# Mutations in an antibody Fv modelled against a bacterial Mop domain-containing protein

Target, a bacterial Mop domain-containing protein: MKLSARNQFQGTVTKITEGQAMAEVVVKVGQLDFVAAITEGSVKNMGLKVNDSVTVAIKATEVIIGK

Starting Fv, with residues numbered sequentially along each chain: VH: EVKLVESGGGLVKPGGSLKLSCTASGIDSHALLDSWVRQIPEKRLEWVASINYRGDSKYPDSVKGRFTISRDNVRNILYLQMSSLRSEDTALYYCARGLMFMYWGQGTLVTVSS VL: DIVMTQAAFSNPVTLGTSASISCRSTKSLVDKNGITFLYWYLQKPGQSPQLLIYQLSNRFSGVPDRFSSSGSGTDFTLRISRVEAEDVGVYYCAQNIGLPLTFGGGTKLEIK

The two are predicted to dock like this:
């Protein structure tokens, strides 16, 4: 894991909706569905798929998803 | 610094309606999973509603059909529309924003009384 | 509903000593991936709740390392080493593995 962000919640990808430059990734954290917007390049580079276990790294002004 | 401010509380009769608002600064609206949590003074905290950035909402059975959570993503405002209010809805209502209630406002008091 | 149970009061503690606060759930809070969806909040007198611990044992940003949390699937303990006057308040456990999301009744920590 290359993330060093402070708050790192664990979740599961349940949906990926791809646009041309950006994708929306739904991450289930328990019964809550968090939605993150990331680049299409990030989805491809991580090999992100539905049902992947992921880390949601959160600062007050920033969200990062790592696998 | 994250700052959340609730407003819209007050005294209302049973069967009445209120709309609560929560403004936010210091937090990115794209990253928000937003909730309302209420507290009867000196008693248990109770989850009331959650909504994600796409507008998907969840409620406990105790308020489902009577309360609606919504958000204005441009202005970064969270709302709770309450209708068919009952005396048991009397509580301090907190805006809680971020995954699993990361940040809390100071609350706005709703009193439902004849 | 998943019921979260806490004693209403802890034993009063002397400043600088350790305190423990217990929480029990009626169902396991562990999901299929081994993640435990347990959370701790502190409500100081006259203040709103603040997040302390997320997903069993992770400290939220800015929470001192004298706070720690551990547990099994249904029995959980928040431990506070070297209790300070600012630690006074009510501690709530919570879960989000089931709907509705539920909180424990809170445990008041008092200083002798």
């Amino acid at each position: 894991m290359k993330l060093s962000a402070r708050n790192q919640f664990q979740g599961t990808v349940t949906k990926i909706t791809e646009g041309q430059a950006m994708a929306e990734v739904v991450v289930k954290v328990g019964q809550l569905d968090f939605v993150a917007a990331i680049t299409e390049g990030s989805v491809k580079n991580m090999g992100l798929k539905v049902n992947d276990s992921v880390t949601v790294a959160i600062k007050a002004t920033e969200v990062i998803i790592g696998k | 610094e994250v700052k959340l401010v609730e407003s819209g509380g007050g005294l209302v009769k049973p069967g009445g309606s209120l709309k609560l608002s929560c403004t936010a600064s210091g937090i990115d609206s794209h990253a928000l999973l937003d909730s309302w949590v209420r507290q009867i003074p000196e008693k248990r905290l109770e989850w009331v509603a959650s909504i994600n950035y796409r507008g998907d909402s969840k409620y406990p059975d105790s308020v489902k059909g009577r309360f609606t959570i919504s958000r204005d993503n441009v202005r970064n405002i969270l709302y709770l529309q309450m209708s068919s209010l009952r005396s048991e809805d009397t509580a301090l209502y907190y805006c809680a924003r971020g995954l699993m209630f990361m940040y809390w406002g100071q609350g706005t008091l709703v009193t439902v009384s004849s | 509903d998943i019921v979260m149970t806490q004693a209403a009061f802890s034993n009063p503690v002397t400043l600088g000593t350790s305190a423990s606060i217990s929480c029990r759930s009626t169902k396991s809070l562990v999901d299929k991936n081994g993640i435990t969806f347990l959370y701790w909040y502190l409500q100081k007198p006259g203040q709103s709740p603040q997040l302390l611990i997320y997903q069993l044992s992770n400290r939220f940003s800015g929470v001192p390392d004298r706070f720690s949390s551990s547990g099994s699937g249904t029995d959980f303990t928040l431990r506070i080493s070297r209790v300070e006057a600012e630690d006074v308040g009510v501690y709530y456990c919570a879960q989000n593995i089931g709907l509705p999301l539920t909180f424990g009744g809170g445990t008041k920590l008092e200083i002798k």

All structures and binding changes were computed by prediction, and none was measured.

## Heavy-chain D28T + L33P

The D28T + L33P change was predicted to help binding. In CDR-H1, D28 had hydrogen-bonded to target A60 through the backbone and touched T61, whereas T28 only grazed A60. P33 rested on target D33 instead of L32 and F34. Heavy-chain A31 gained contact with target F34 and a backbone hydrogen bond to V35, while heavy-chain N52 and K58 each lost a polar link to target D33.

Proline restricts the backbone and may have settled the loop against this target strand, but neither mutation was tested alone. Both were carried forward as the running best.

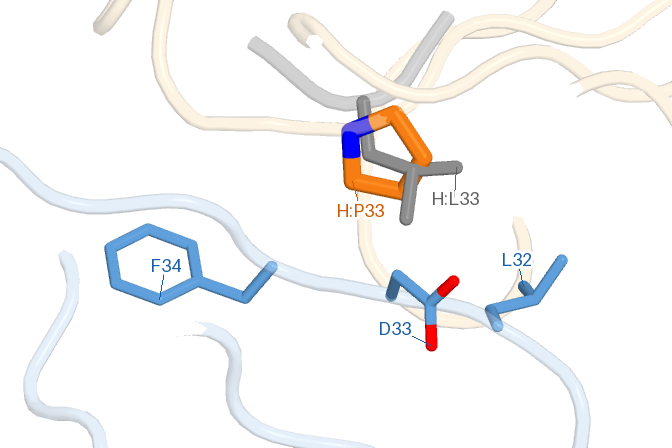
Heavy-chain L33P beside target L32, D33 and F34, with the old side chain gray, the new one orange and target residues blue. Throughout, dashed lines are the polar contacts of just the one model drawn; the discussion ignores those that don't recur across predictions.

## Heavy-chain A31R

The A31R mutant's affinity was estimated to exceed that of the running best. Arginine kept this CDR-H1 position's contact with target F34 and backbone bond to V35. It added a salt bridge to E24, packing against V35 and A37, and another hydrogen bond to the V35 backbone. Its long, positively tipped side chain apparently suited a nonpolar strand with an acidic neighbor. A31R joined the running best.

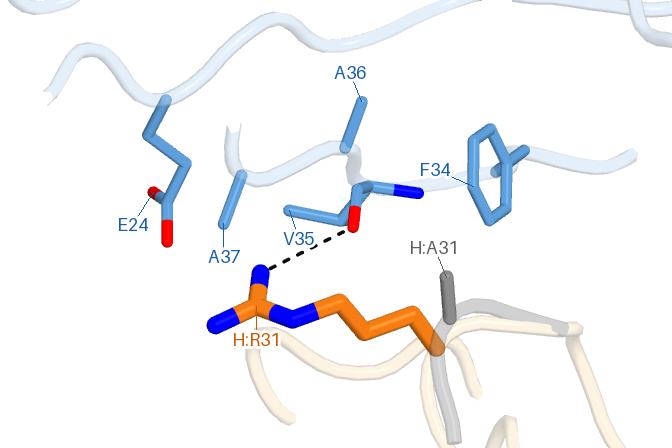
Heavy-chain A31R with target E24 and F34 to A37.

## Heavy-chain G26D + L99M

G26D + L99M was judged likely to be neutral for binding. In CDR-H3, methionine preserved leucine's contacts with target F9, V29, F34 and V56 and also reached I58, suggesting that either side chain could fill this hydrophobic patch. D26 in CDR-H1 merely brushed target A60, where glycine had made no steady contact. Neither mutation was kept.

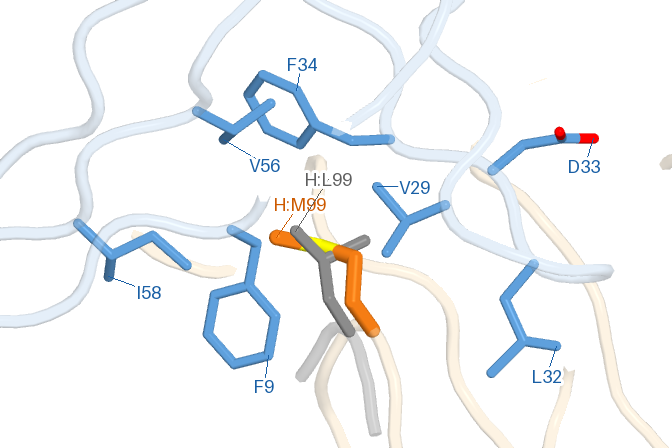
Heavy-chain L99M among target F9, V29, F34, V56 and I58.

## Heavy-chain P33K + light-chain L101N

The binder with P33K + L101N was predicted to underperform the running best by a wide margin. Heavy-chain P33 had lain against target D33, and light-chain L101 in CDR-L3 against target Q31 and L32. The mutant could not be placed reliably on the target. Losing proline's rigidity or leucine's nonpolar surface might have been responsible.

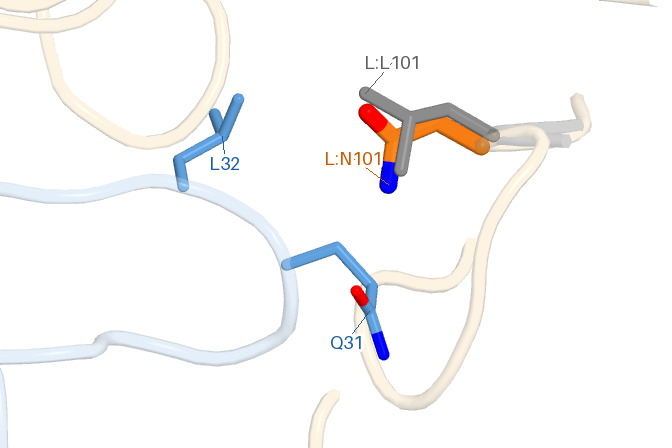
Light-chain L101N, laid onto the earlier design's pose, with target Q31 and L32.

## Light-chain G98N

The G98N change was computed to be neutral for binding. Glycine and asparagine at this CDR-L3 position both made only glancing contact with target Q31, so the added amide apparently found no useful partner. Glycine was retained.

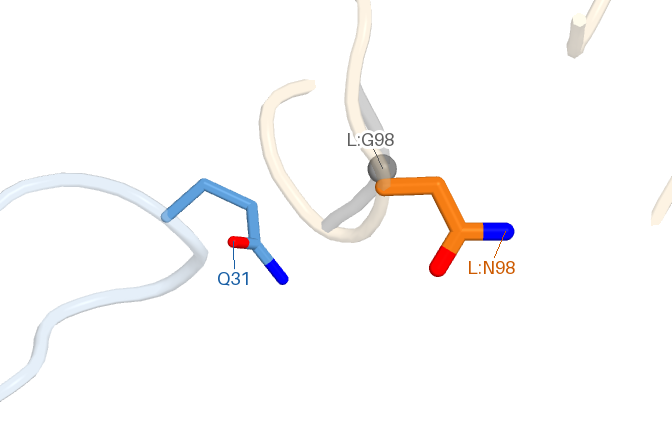
Light-chain G98N near target Q31.

## Heavy-chain L32I

Estimated affinity for the L32I mutant was far below that of the running best. Both isomers packed against target F34 from CDR-H1. However, heavy-chain R31 lost its contact with F34 and one hydrogen bond to the target V35 backbone, and heavy-chain L99 lost target V56. Isoleucine branches closer to the backbone than leucine does, which may have displaced these neighbors.

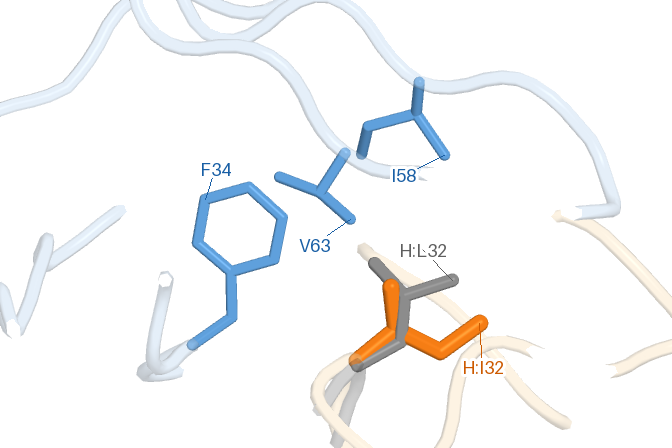
Heavy-chain L32I with target F34, I58 and V63.

## Light-chain N96T

N96T was expected to be detrimental to binding relative to the running best. In CDR-L3, threonine kept the backbone hydrogen bond with target Q31 but lost the bond that asparagine's side chain had made to the V29 backbone. Its shorter side chain presumably could not reach.

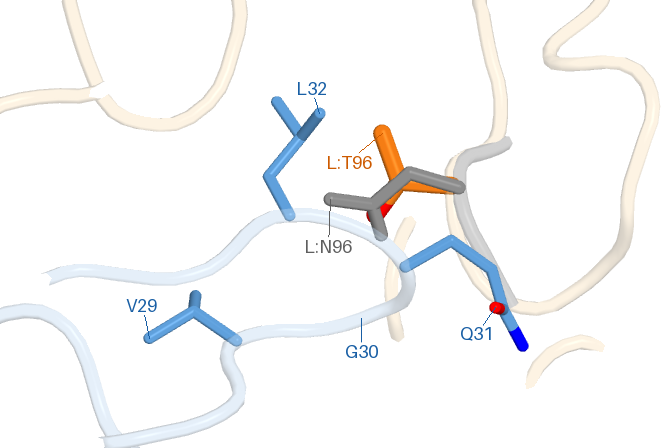
Light-chain N96T beside target V29 to L32.

## Heavy-chain L99I + Y103I

The binder with L99I + Y103I was modelled as underperforming the running best. I99 still touched target F9 and V29 and gained I58, but gave up F34 and V56. Position 103, also in CDR-H3, had no steady target contact before or after. A poorer fit of the β-branched I99 was plausible, although an indirect effect of Y103I could not be excluded.

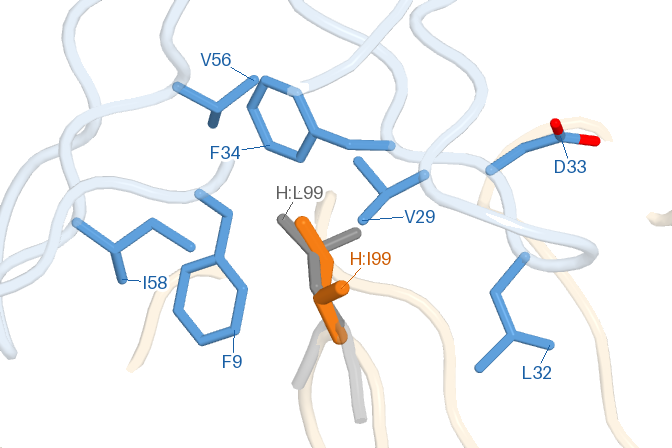
Heavy-chain L99I among target F9, V29, F34, V56 and I58.

## Heavy-chain R31F

The R31F change was predicted to hurt binding severely. Phenylalanine covered target F34 through A37 and kept the backbone bond with V35, but lost the E24 salt bridge and the second hydrogen bond to V35. Broader nonpolar contact apparently could not replace those polar interactions.

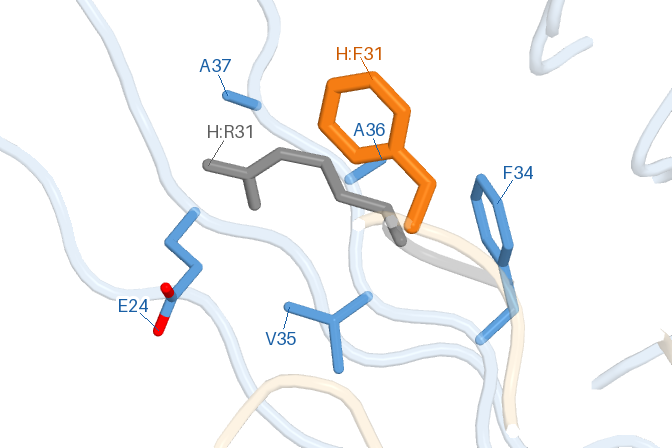
Heavy-chain R31F with target E24 and F34 to A37.

## Heavy-chain R31I + L32V

The R31I + L32V mutant's estimated affinity fell far short of the running best's. Of arginine's contacts, I31 retained only the backbone bond with target V35, and V32 scarcely reached target F34, which leucine had packed against. Heavy-chain R54 also lost its salt bridge, so neither arginine bridge to target E24 survived. Both mutations introduced β-branching into CDR-H1, and either could have contributed.

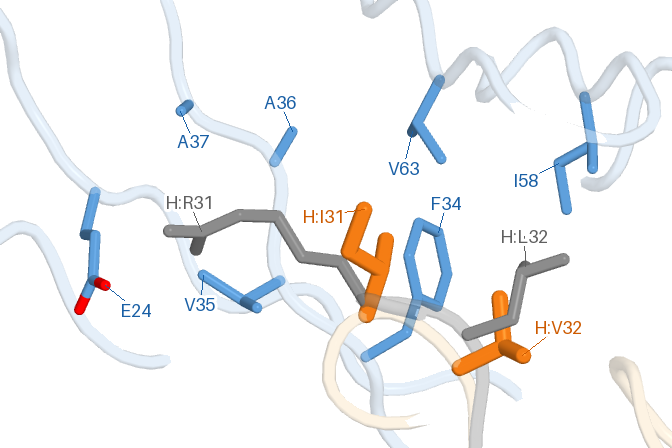
Heavy-chain R31I + L32V with target E24, F34 to A37, I58 and V63.

## Light-chain F37L + L101Y

F37L + L101Y was judged likely to be strongly detrimental to binding. F37 in CDR-L1 had covered target V29 and G30, and L101 the adjoining Q31 and L32. No reliable bound arrangement emerged for the mutant. Shrinking one side chain while enlarging the other may have spoiled the fit around this target turn.

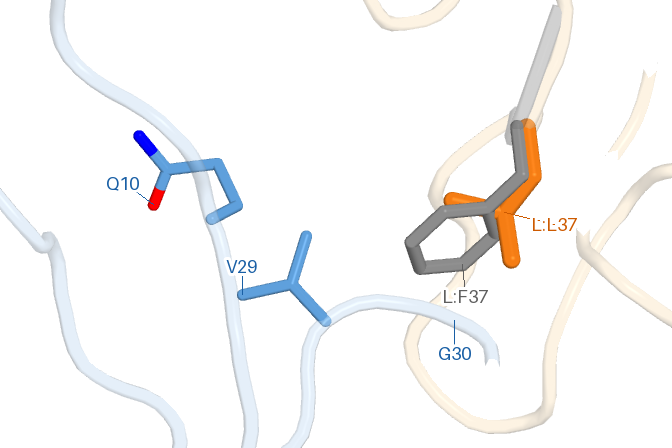
Light-chain F37L, laid onto the earlier design's pose, with target Q10, V29 and G30.

## Heavy-chain I27W + light-chain R59N

The binder with I27W + R59N was predicted to roughly match the running best. Before and after mutation, heavy-chain position 27 in CDR-H1 only skimmed target A60, as light-chain position 59 in CDR-L2 did target N7. These sites seemed too peripheral for size or charge to matter much, and neither mutation was kept.

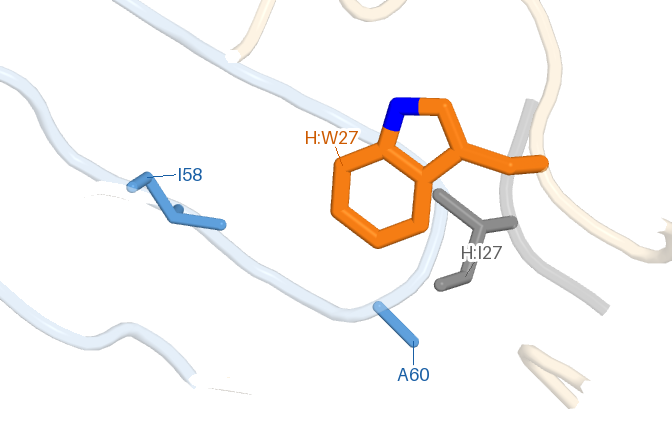
Heavy-chain I27W near target I58 and A60.

## Heavy-chain N52R

The N52R change was computed to hurt binding greatly. In CDR-H2, arginine replaced asparagine's hydrogen bond to target D33 with a salt bridge and also touched V35. Meanwhile, heavy-chain R31 lost contact with target A37, and heavy-chain R54 with V35. The new charge pair looked favorable in isolation, but the larger side chain may have crowded the two existing arginines.

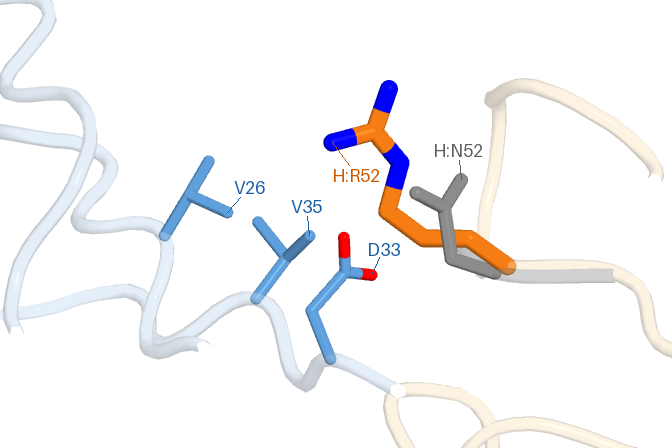
Heavy-chain N52R with target V26, D33 and V35.

## Heavy-chain Y53L + L99A

Affinity of the Y53L + L99A mutant was estimated to be much lower than that of the running best. In CDR-H2, leucine preserved tyrosine's contact with target V35. A99 still touched target F9 and F34 but no longer V29 or V56, and heavy-chain R31 lost target F34 and one hydrogen bond. An underfilled hydrophobic patch was a reasonable explanation, though L99A was not tested alone.

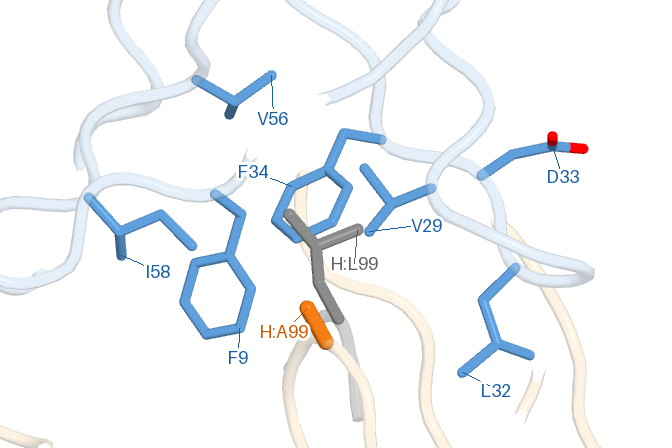
Heavy-chain L99A among target F9, V29, F34, V56 and I58.

## Heavy-chain L32I + R54G

L32I + R54G was expected to be highly detrimental to binding. Glycine removed R54's salt bridge from CDR-H2 to target E24 and its packing on V35, along with a potentially repulsive approach to K15. Heavy-chain R31 and L99 lost the same contacts as with L32I alone. Because that mutation had already caused a large predicted loss, the cost of R54G remained unclear.

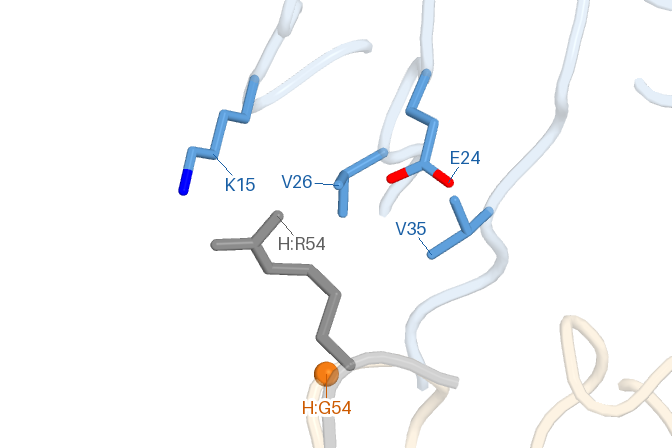
Heavy-chain R54G with target K15, E24, V26 and V35.

## Heavy-chain R31S

The binder with R31S was predicted to underperform the running best. Serine kept contact with target F34 and both hydrogen bonds to V35, but lost the E24 salt bridge and the packing on V35 and A37. The retained second hydrogen bond may explain why the decline was smaller than with phenylalanine.

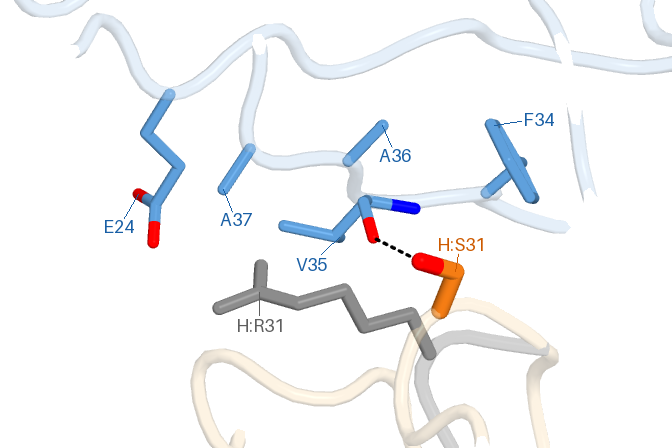
Heavy-chain R31S with target E24 and F34 to A37.

## Light-chain G98D

The G98D change was modelled as neutral for binding. Like glycine and asparagine, aspartate only grazed target Q31, suggesting that a negative charge here had little to interact with. It was not kept.

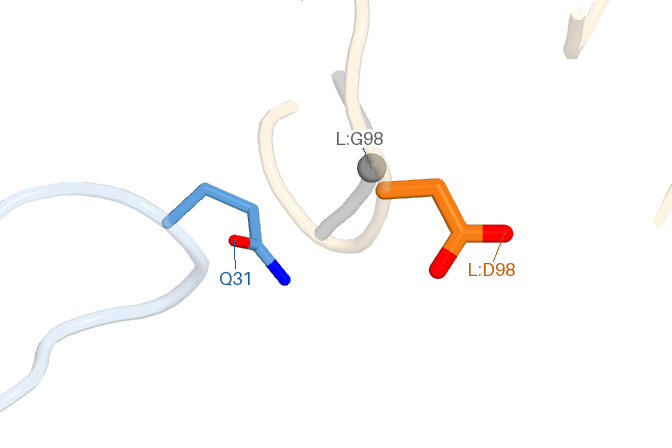
Light-chain G98D near target Q31.

## Overall best design

The best design carried heavy-chain D28T + A31R + L33P. It was predicted to bind far better than the starting Fv, with moderate confidence in the modelled interface.

Final sequence: VH: EVKLVESGGGLVKPGGSLKLSCTASGITSHRLPDSWVRQIPEKRLEWVASINYRGDSKYPDSVKGRFTISRDNVRNILYLQMSSLRSEDTALYYCARGLMFMYWGQGTLVTVSS VL: DIVMTQAAFSNPVTLGTSASISCRSTKSLVDKNGITFLYWYLQKPGQSPQLLIYQLSNRFSGVPDRFSSSGSGTDFTLRISRVEAEDVGVYYCAQNIGLPLTFGGGTKLEIK

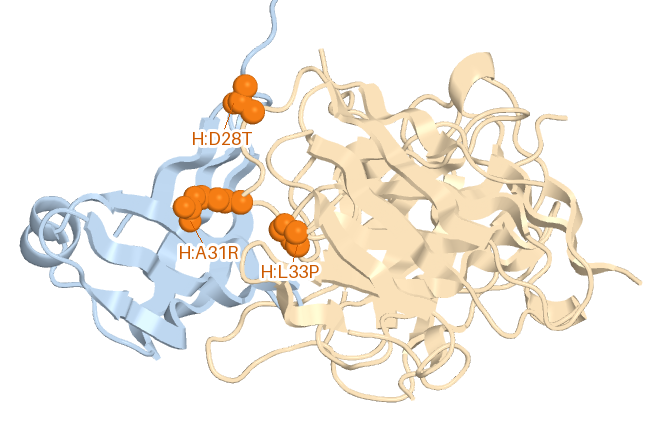
The whole final complex, with the target pale blue, the binder pale orange and side chains differing from the start as orange spheres.

## What the predictions favored

On the heavy chain, the predictions favored arginine at 31, pairing with target E24 while lying along the F34–A37 strand. They also favored leucine at 32 against target F34, and a compact hydrogen-bonding asparagine at 52 beside target D33. Leucine or methionine at 99 suited the patch formed by target F9, V29, F34 and V56. Proline at 33 and threonine at 28 were supported only as a pair.

On the light chain, asparagine was preferred at 96 for its bond to the target V29 backbone. F37 and L101 appeared worth preserving around target V29–L32, although both were changed only in double mutants. Light-chain Y54 and Q55 held target Q8–Q10 but were never varied.

The predictions disfavored β-branching at heavy-chain 32, replacing heavy-chain R31, and arginine at heavy-chain 52 despite its salt bridge. Isoleucine and alanine at heavy-chain 99 also looked unpromising, on the evidence of double mutants. Mutations at the margins, at heavy-chain 26 and 27 or light-chain 59 and 98, offered no predicted gain.